# Side-chain swaps in a nanobody against a bacterial carboxymuconolactone decarboxylase-like domain-containing protein

Target, a carboxymuconolactone decarboxylase-like domain-containing protein: MPRIPTPASIEAAPAASQPMLHAVEKQLGVVPNLFRLVSNSPAALEGYLSLSGALAKGRLPAPTRERIALAVAEVNGCNYCLSAHTYLGKNLAKLDDAEMVANRAGSSNDPKAAAAVRFATKIARDRGHIGDEDLSAVRLAGYDDAQIIEIVQHVALNVWTNYVNEVARTEIDFPVVSARRAA

Starting nanobody, numbered sequentially along the chain: EVQLVESGGGLVQPGRSLTLSCAASGFTISGNWTGWYRQAPGKQRELVAAIGEKKIAYADSVKGRFTISRDNAKNSIYLQMNSLRPEDTALYYCALWVFEFRNLAISLDYYWGQGTQVTVSS

Computed backbone of the complex, before any changes:
């Protein structure tokens, strides 16, 4: 049971959130519980969509953005986020099960993506206190400065959603995936 | 260049009615969310009403008194304000929300007009 009330419908949400929730419904066919929960604050919902939308215009490939989401969710033990991103990773980003297992372990079966996921995992685990060799490794894998900044920002974006879901105990509305020990 | 120009504001007595208009240019409002916000002195800007293709949202404080409508041929939106109260006094802004789905994310851009003043007093 969530610890913060979740609007039962779009019409029960604050009026200022309703256009955004309708846009989510139009695009996804449903409104995931995270979005309904966050809609209690129109400002927070707007901020999430705006940041997420801006990053989608960036230079990281969509599958790698999803790989990072899985890695960060595992570090933070967010079952809602693992469940949502496993579903989205499979159905939208076309990640197979073996790849998603690797992502949750802080790696990837794609060598270039593995560097990004390892970098993101360390950032999440050590709260940004990474070493010079970590930065060099992600550069050597072919990520430029813009992409490195985007990886950091995706870590923060996912930490934010992880925290919201853990604080609120958001009801999981995807097939359940639970965090395990990190690899 | 997207422009939103509000008109119709003024000084009115409590209980009276007023119609606000917003003309959009540089972008077609059809198929997009548009609406009205207001900001009273010392307060945060708040949604008054929003209208999409098939859906309308109203702030609780104006339900039953205000009606939003749209004229796609004139690329304009309207706010009919009935039974006006002193607490409706504010600068009223027209707004356009542009939602795009792109690279597996929903993006949002806002566009704003300069506002039209509504003052409700005896």
């Amino acid at each position: 049971m969530p610890r913060i009330p979740t609007p039962a419908s779009i019409e029960a949400a604050p009026a200022a959130s309703q256009p955004m929730l309708h846009a989510v419904e139009k695009q996804l066919g449903v409104v995931p519980n995270l979005f309904r929960l966050v809609s209690n604050s129109p400002a927070a919902l707007e901020g999430y969509l705006s940041l997420s939308g801006a990053l989608a215009k960036g230079r990281l490939p969509a599958p790698t953005r999803e790989r990072i989401a899985l890695a960060v969710a595992e570090v933070n033990g967010c079952n809602y986020c693992l469940s949502a991103h496993t579903y989205l990773g499979k159905n939208l980003a076309k990640l197979d099960d073996a790849e998603m297992v690797a992502n949750r372990a802080g790696s990837s079966n794609d060598p270039k993506a593995a560097a990004a996921v390892r970098f993101a995992t360390k950032i999440a685990r050590d709260r940004g206190h990474i070493g010079d060799e970590d930065l060099s490794a992600v550069r050597l894998a072919g990520y430029d400065d813009a992409q490195i900044i985007e990886i950091v920002q995706h870590v923060a974006l996912n930490v934010w959603t992880n925290y919201v879901n853990e604080v609120a105990r958001t009801e999981i509305d995807f097939p359940v995936v639970s965090a395990r020990r990190a690899a | 260049e997207v422009q939103l120009v509000e008109s119709g504001g003024g000084l009115v007595q409590p209980g009276r009615s007023l119609t606000l208009s917003c003309a959009a240019s540089g972008f077609t409002i059809s198929g997009n969310w548009t609406g009205w916000y207001r900001q009273a002195p010392g307060k945060q800007r708040e949604l008054v009403a929003a209208i999409g293709e098939k859906k309308i949202a109203y702030a609780d404080s104006v339900k039953g008194r205000f009606t939003i409508s749209r004229d796609n041929a004139k690329n304009s939106i309207y706010l009919q304000m009935n039974s006006l109260r002193p607490e409706d006094t504010a600068l009223y802004y027209c707004a356009l929300w542009v939602f795009e789905f792109r690279n597996l994310a929903i993006s949002l851009d806002y566009y704003w007009g300069q506002g039209t003043q509504v003052t409700v007093s005896s």

All structures and binding changes described here were computed, not measured.

## F101E

The first mutant, F101E in the binder's CDR3, left predicted affinity about the same. Glutamate lay against target Q27 as phenylalanine had, suggesting that this contact did not need a ring. Binder S107 traded its packing on target G53 for a hydrogen bond to target K57. The starting design remained the template for the next swap.

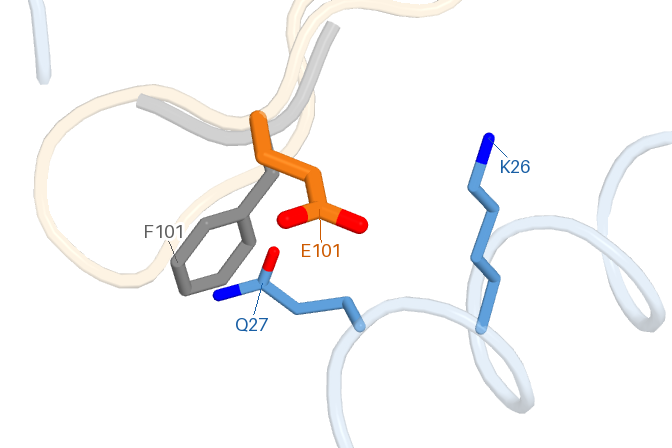
F101E beside target K26 and Q27, with the old side chain gray, the new one orange and target residues blue. Throughout, dashed lines are the polar contacts of just the one model drawn; a bond that most other predictions lack is treated as absent in the text.

## K55Q + A105H

Together, K55Q in CDR2 and A105H in CDR3 were predicted to weaken binding. Glutamine preserved the contact with target H22. Where alanine had only grazed the surface, histidine hydrogen-bonded to target S52 and pressed on A56. However, binder N103 lost its hydrogen bonds to target A56 and R65, and binder L104 left target A62. The larger residue may have displaced its neighbors, although this pair could not apportion the blame. Neither swap was kept.

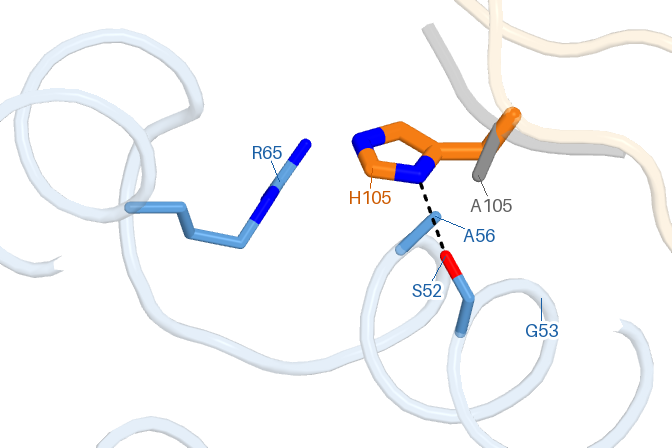
A105H with target S52, G53, A56 and R65.

## I106L

Predicted affinity increased with I106L in CDR3. Isoleucine had rested against target V24 and Q27, whereas leucine reached A23, V24 and L49, an entirely nonpolar set. Moving the branch one carbon farther from the backbone probably let the same hydrophobic volume fit better between the target's helices. This mutant became the template.

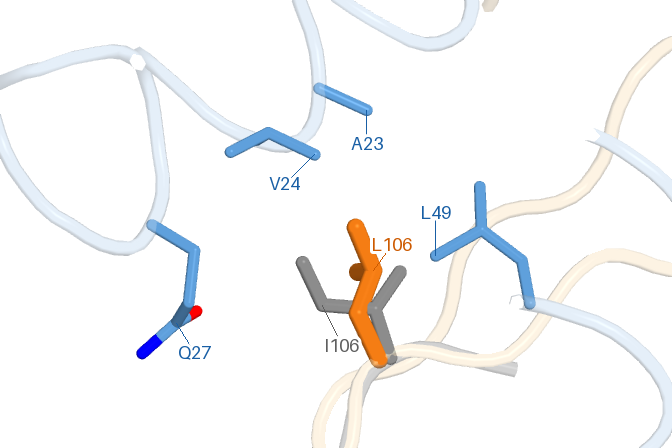
I106L among target A23, V24, Q27 and L49.

## F101Y

F101Y ranked level with the template and was set aside. Tyrosine retained the packing against target Q27, and its hydroxyl added no new interaction. Like the earlier glutamate, it pointed to a position tolerant of polar groups.

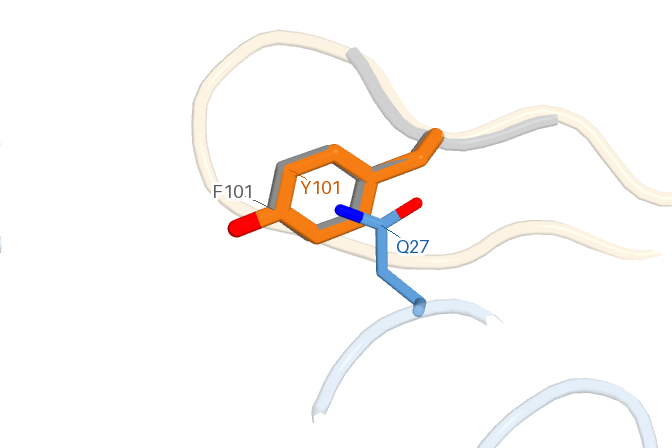
F101Y next to target Q27.

## Y110L

The CDR3 swap Y110L was expected to enhance affinity and joined I106L in the template. Tyrosine had leaned on target E46, which the smaller leucine scarcely reached. No new contact appeared, so the contacts did not explain the gain.

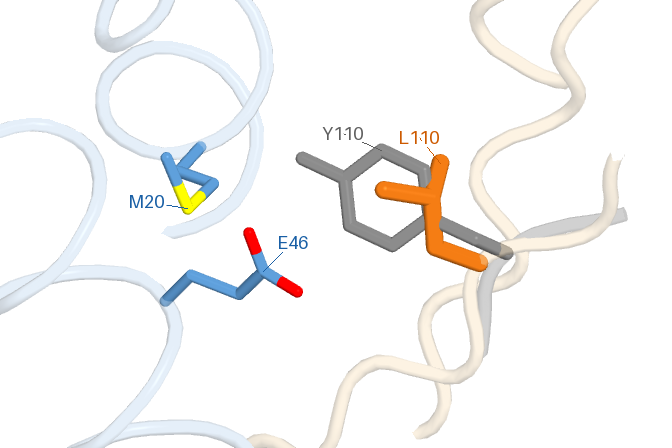
Y110L with target M20 and E46.

## F101Y + R102Y

Predicted affinity was higher with F101Y + R102Y, and both CDR3 swaps were carried forward. Binder position 101 stayed against target Q27. At 102, arginine had only brushed target A56, while tyrosine packed against both A56 and K57. Because F101Y alone had been neutral on the previous template, R102Y probably supplied the benefit. An aromatic ring can lie along the hydrocarbon stem of a lysine, and the swap also removed a positive charge that had sat near target K57 in the starting design.

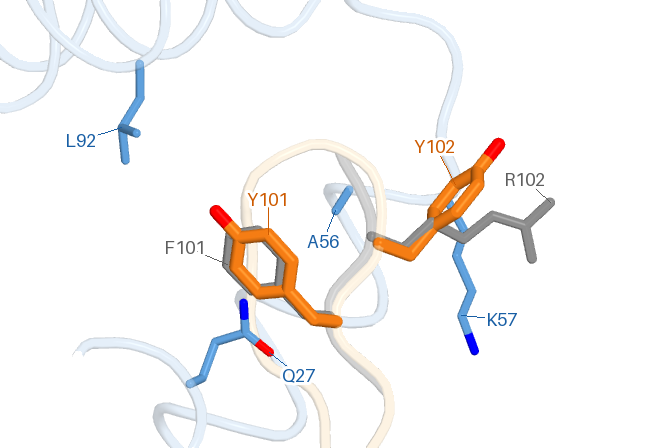
F101Y + R102Y with target Q27, A56, K57 and L92.

## A57G + L104V

The mutant combining A57G in CDR2 with L104V in CDR3 ranked far worse and was dropped. Glycine gave up alanine's contacts with target A15 and Q18. Valine still touched target A62 and L92 but fell short of A93. Binder L106 regained an intermittent contact with target L49, apparently too little to offset thinner packing at two sites. The cost of each swap could not be separated.

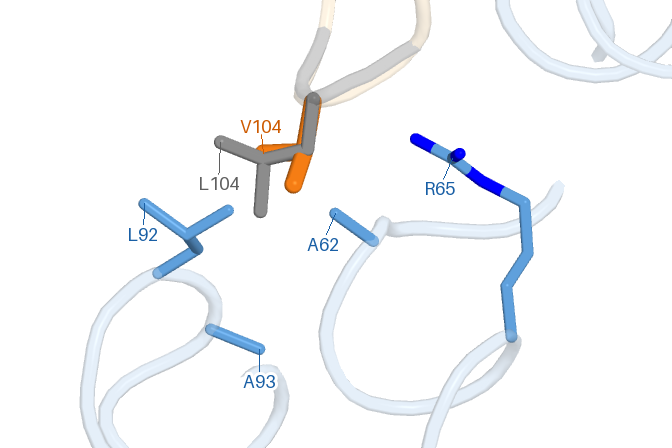
L104V with target A62, R65, L92 and A93.

## L106D

With L106D, predicted affinity decreased sharply, so the template kept leucine. Aspartate lost the packing on target A23 and V24 and made only glancing contacts nearby, while binder A57 parted from target A15. A carboxylate is costly to remove from water, and this largely nonpolar site seemed to offer nothing in return.

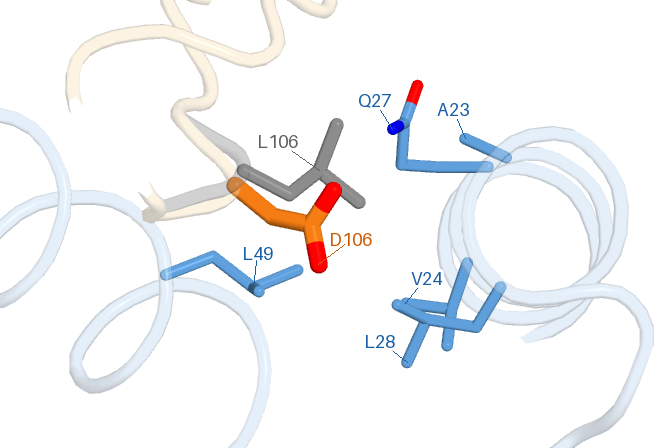
L106D among target A23, V24, Q27, L28 and L49.

## F99E

F99E in CDR3 was expected to reduce affinity greatly and was not retained. Phenylalanine had covered target P19, M20 and A23. Of these, glutamate kept only A23, although it formed a salt bridge with target K26, and binder L108 also reached target A23. The new ion pair was evidently a poor exchange for covering a hydrophobic patch.

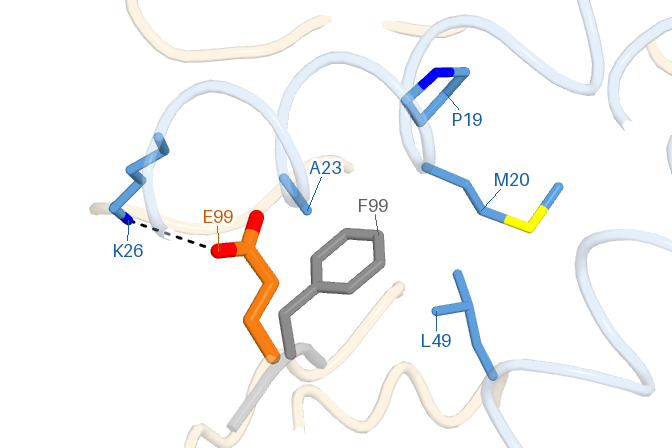
F99E with target P19, M20, A23, K26 and L49.

## L106S

The L106S mutant ranked worse than the template, which stayed unchanged. Serine hydrogen-bonded to target Q27 but abandoned A23 and V24. Elsewhere, binder Y101 gained target L28 and binder A57 lost target A15. A small polar side chain appeared unable to replace leucine's nonpolar bulk, even when it found a partner.

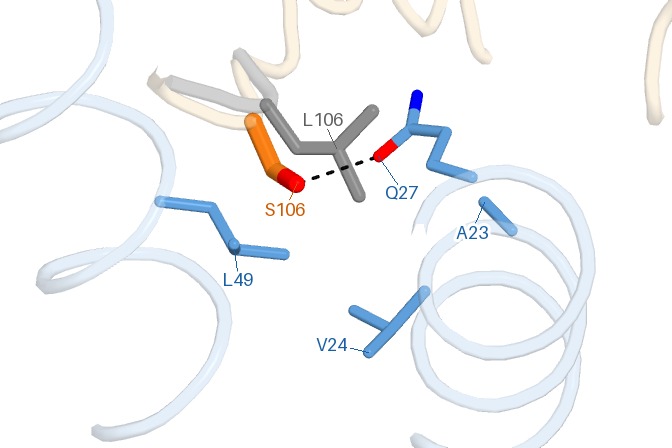
L106S with target A23, V24, Q27 and L49.

## A105H

On its own, A105H was predicted to weaken binding substantially and was rejected. Alanine had sat lightly against target S52, G53, A56 and R65. Histidine settled on target A56, but binder Y102 and N103 both lost their packing there, and binder L104 again left target A62. This echoed the earlier double mutant and suggested that a small residue at 105 allowed the surrounding loop to seat closely.

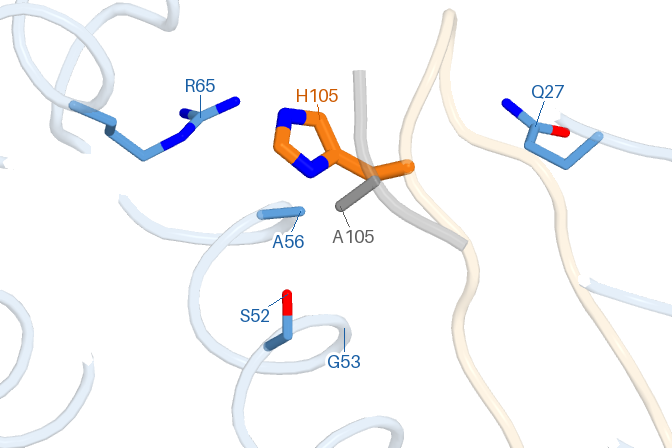
A105H with target Q27, S52, G53, A56 and R65.

## S107Y

Predicted affinity was lower with S107Y in CDR3, and serine stayed. Tyrosine maintained the contact with target G53 and added A54 and K57, while binder L106 picked up target L49. These added contacts did not account for the decline, though a bulky ring may have been awkward so close to the helix.

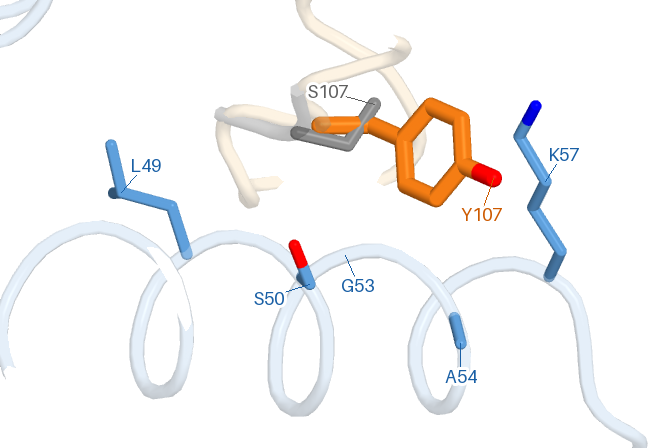
S107Y with target L49, S50, G53, A54 and K57.

## L106V

L106V was expected to reduce affinity and was discarded. The shorter valine lost leucine's hold on target A23 and V24 and merely skimmed the site. New contacts from binder Y101 to target A23 and K26 did not compensate. Taken with isoleucine, this suggested that position 106 needed leucine's reach and branching pattern as well as hydrophobicity.

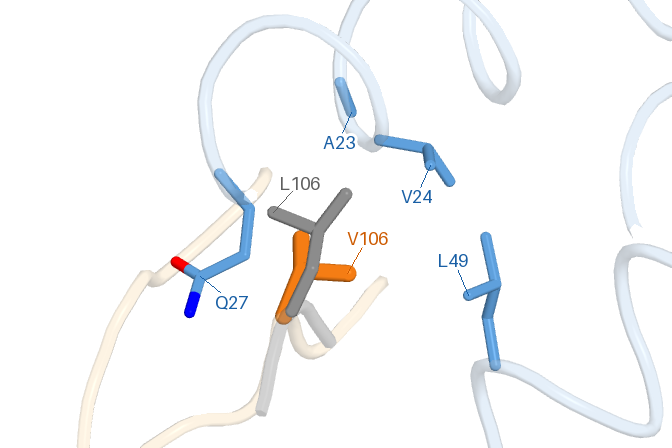
L106V with target A23, V24, Q27 and L49.

## F99Y

Predicted affinity was far lower for F99Y, so phenylalanine remained. Tyrosine still met target M20 and A23 but lost P19, and binder A57 separated from target A15. The only chemical addition was a hydroxyl, which may have been too polar or made the side chain too long for this patch.

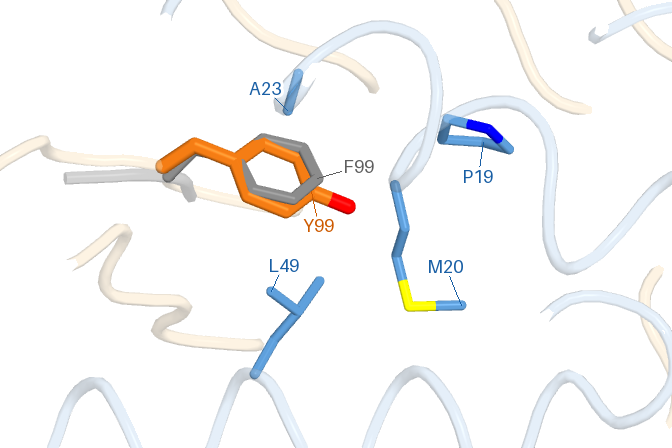
F99Y with target P19, M20, A23 and L49.

## F99L

F99L made little difference to predicted affinity and did not replace the template. Leucine left target P19 and M20, packed against A23, V24 and L49, and formed a backbone hydrogen bond to Q27. Binder G31 and Y101 gained backbone hydrogen bonds to target K26 and Q27, respectively, while binder A57, N103 and L106 each lost some packing. The gains and losses seemed to balance. Since every swap at 99 lost target P19, nonpolar character explained the series better than that contact did.

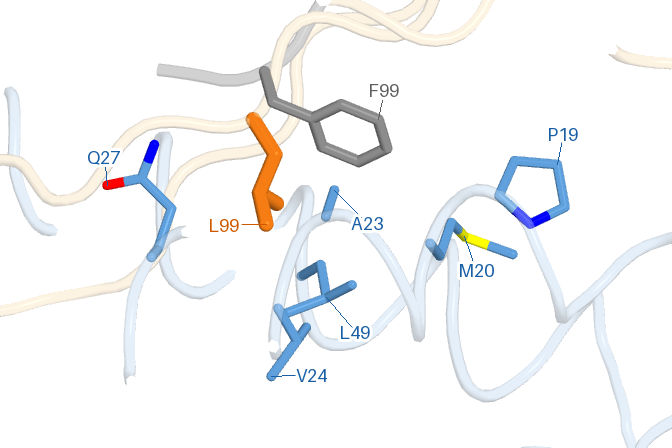
F99L with target P19, M20, A23, V24, Q27 and L49.

## I106L + Y110L + F101Y + R102Y

The best design of the series carried I106L + Y110L + F101Y + R102Y. It ranked far better than the starting nanobody, and its interface was modelled with confidence.

Final sequence: EVQLVESGGGLVQPGRSLTLSCAASGFTISGNWTGWYRQAPGKQRELVAAIGEKKIAYADSVKGRFTISRDNAKNSIYLQMNSLRPEDTALYYCALWVFEYYNLALSLDLYWGQGTQVTVSS

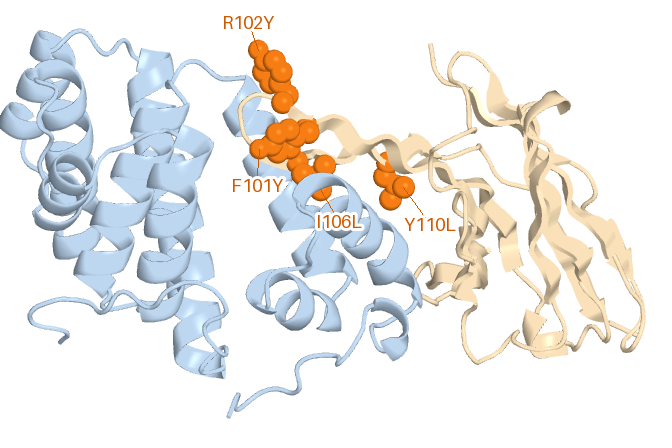
The final complex, with the target pale blue, the binder pale orange and the side chains that differ from the start as orange spheres.

## What the target wanted from a binder

The predictions favored a CDR3 that laid well-fitted nonpolar side chains against the target's helices. Leucine was the best residue tried at binder position 106, facing target A23 and V24, and either phenylalanine or leucine served at 99. Tyrosine appeared preferable to arginine at 102, beside target A56 and K57. Leucine outranked tyrosine at 110 for unclear reasons, while 101 accepted aromatic and acidic residues alike.

The models also favored alanine at 105 and serine at 107, with binder N103 hydrogen-bonded to target A56 and R65. Binder L104 and A57 supplied further packing, and shortening both together was costly. The swaps to avoid were polar or charged groups at 99 and 106, beta-branched residues at 106, and bulky rings at 105 and 107. At 99 and 106, a polar side chain's new salt bridge or hydrogen bond did not repay the predicted affinity lost with hydrophobic packing.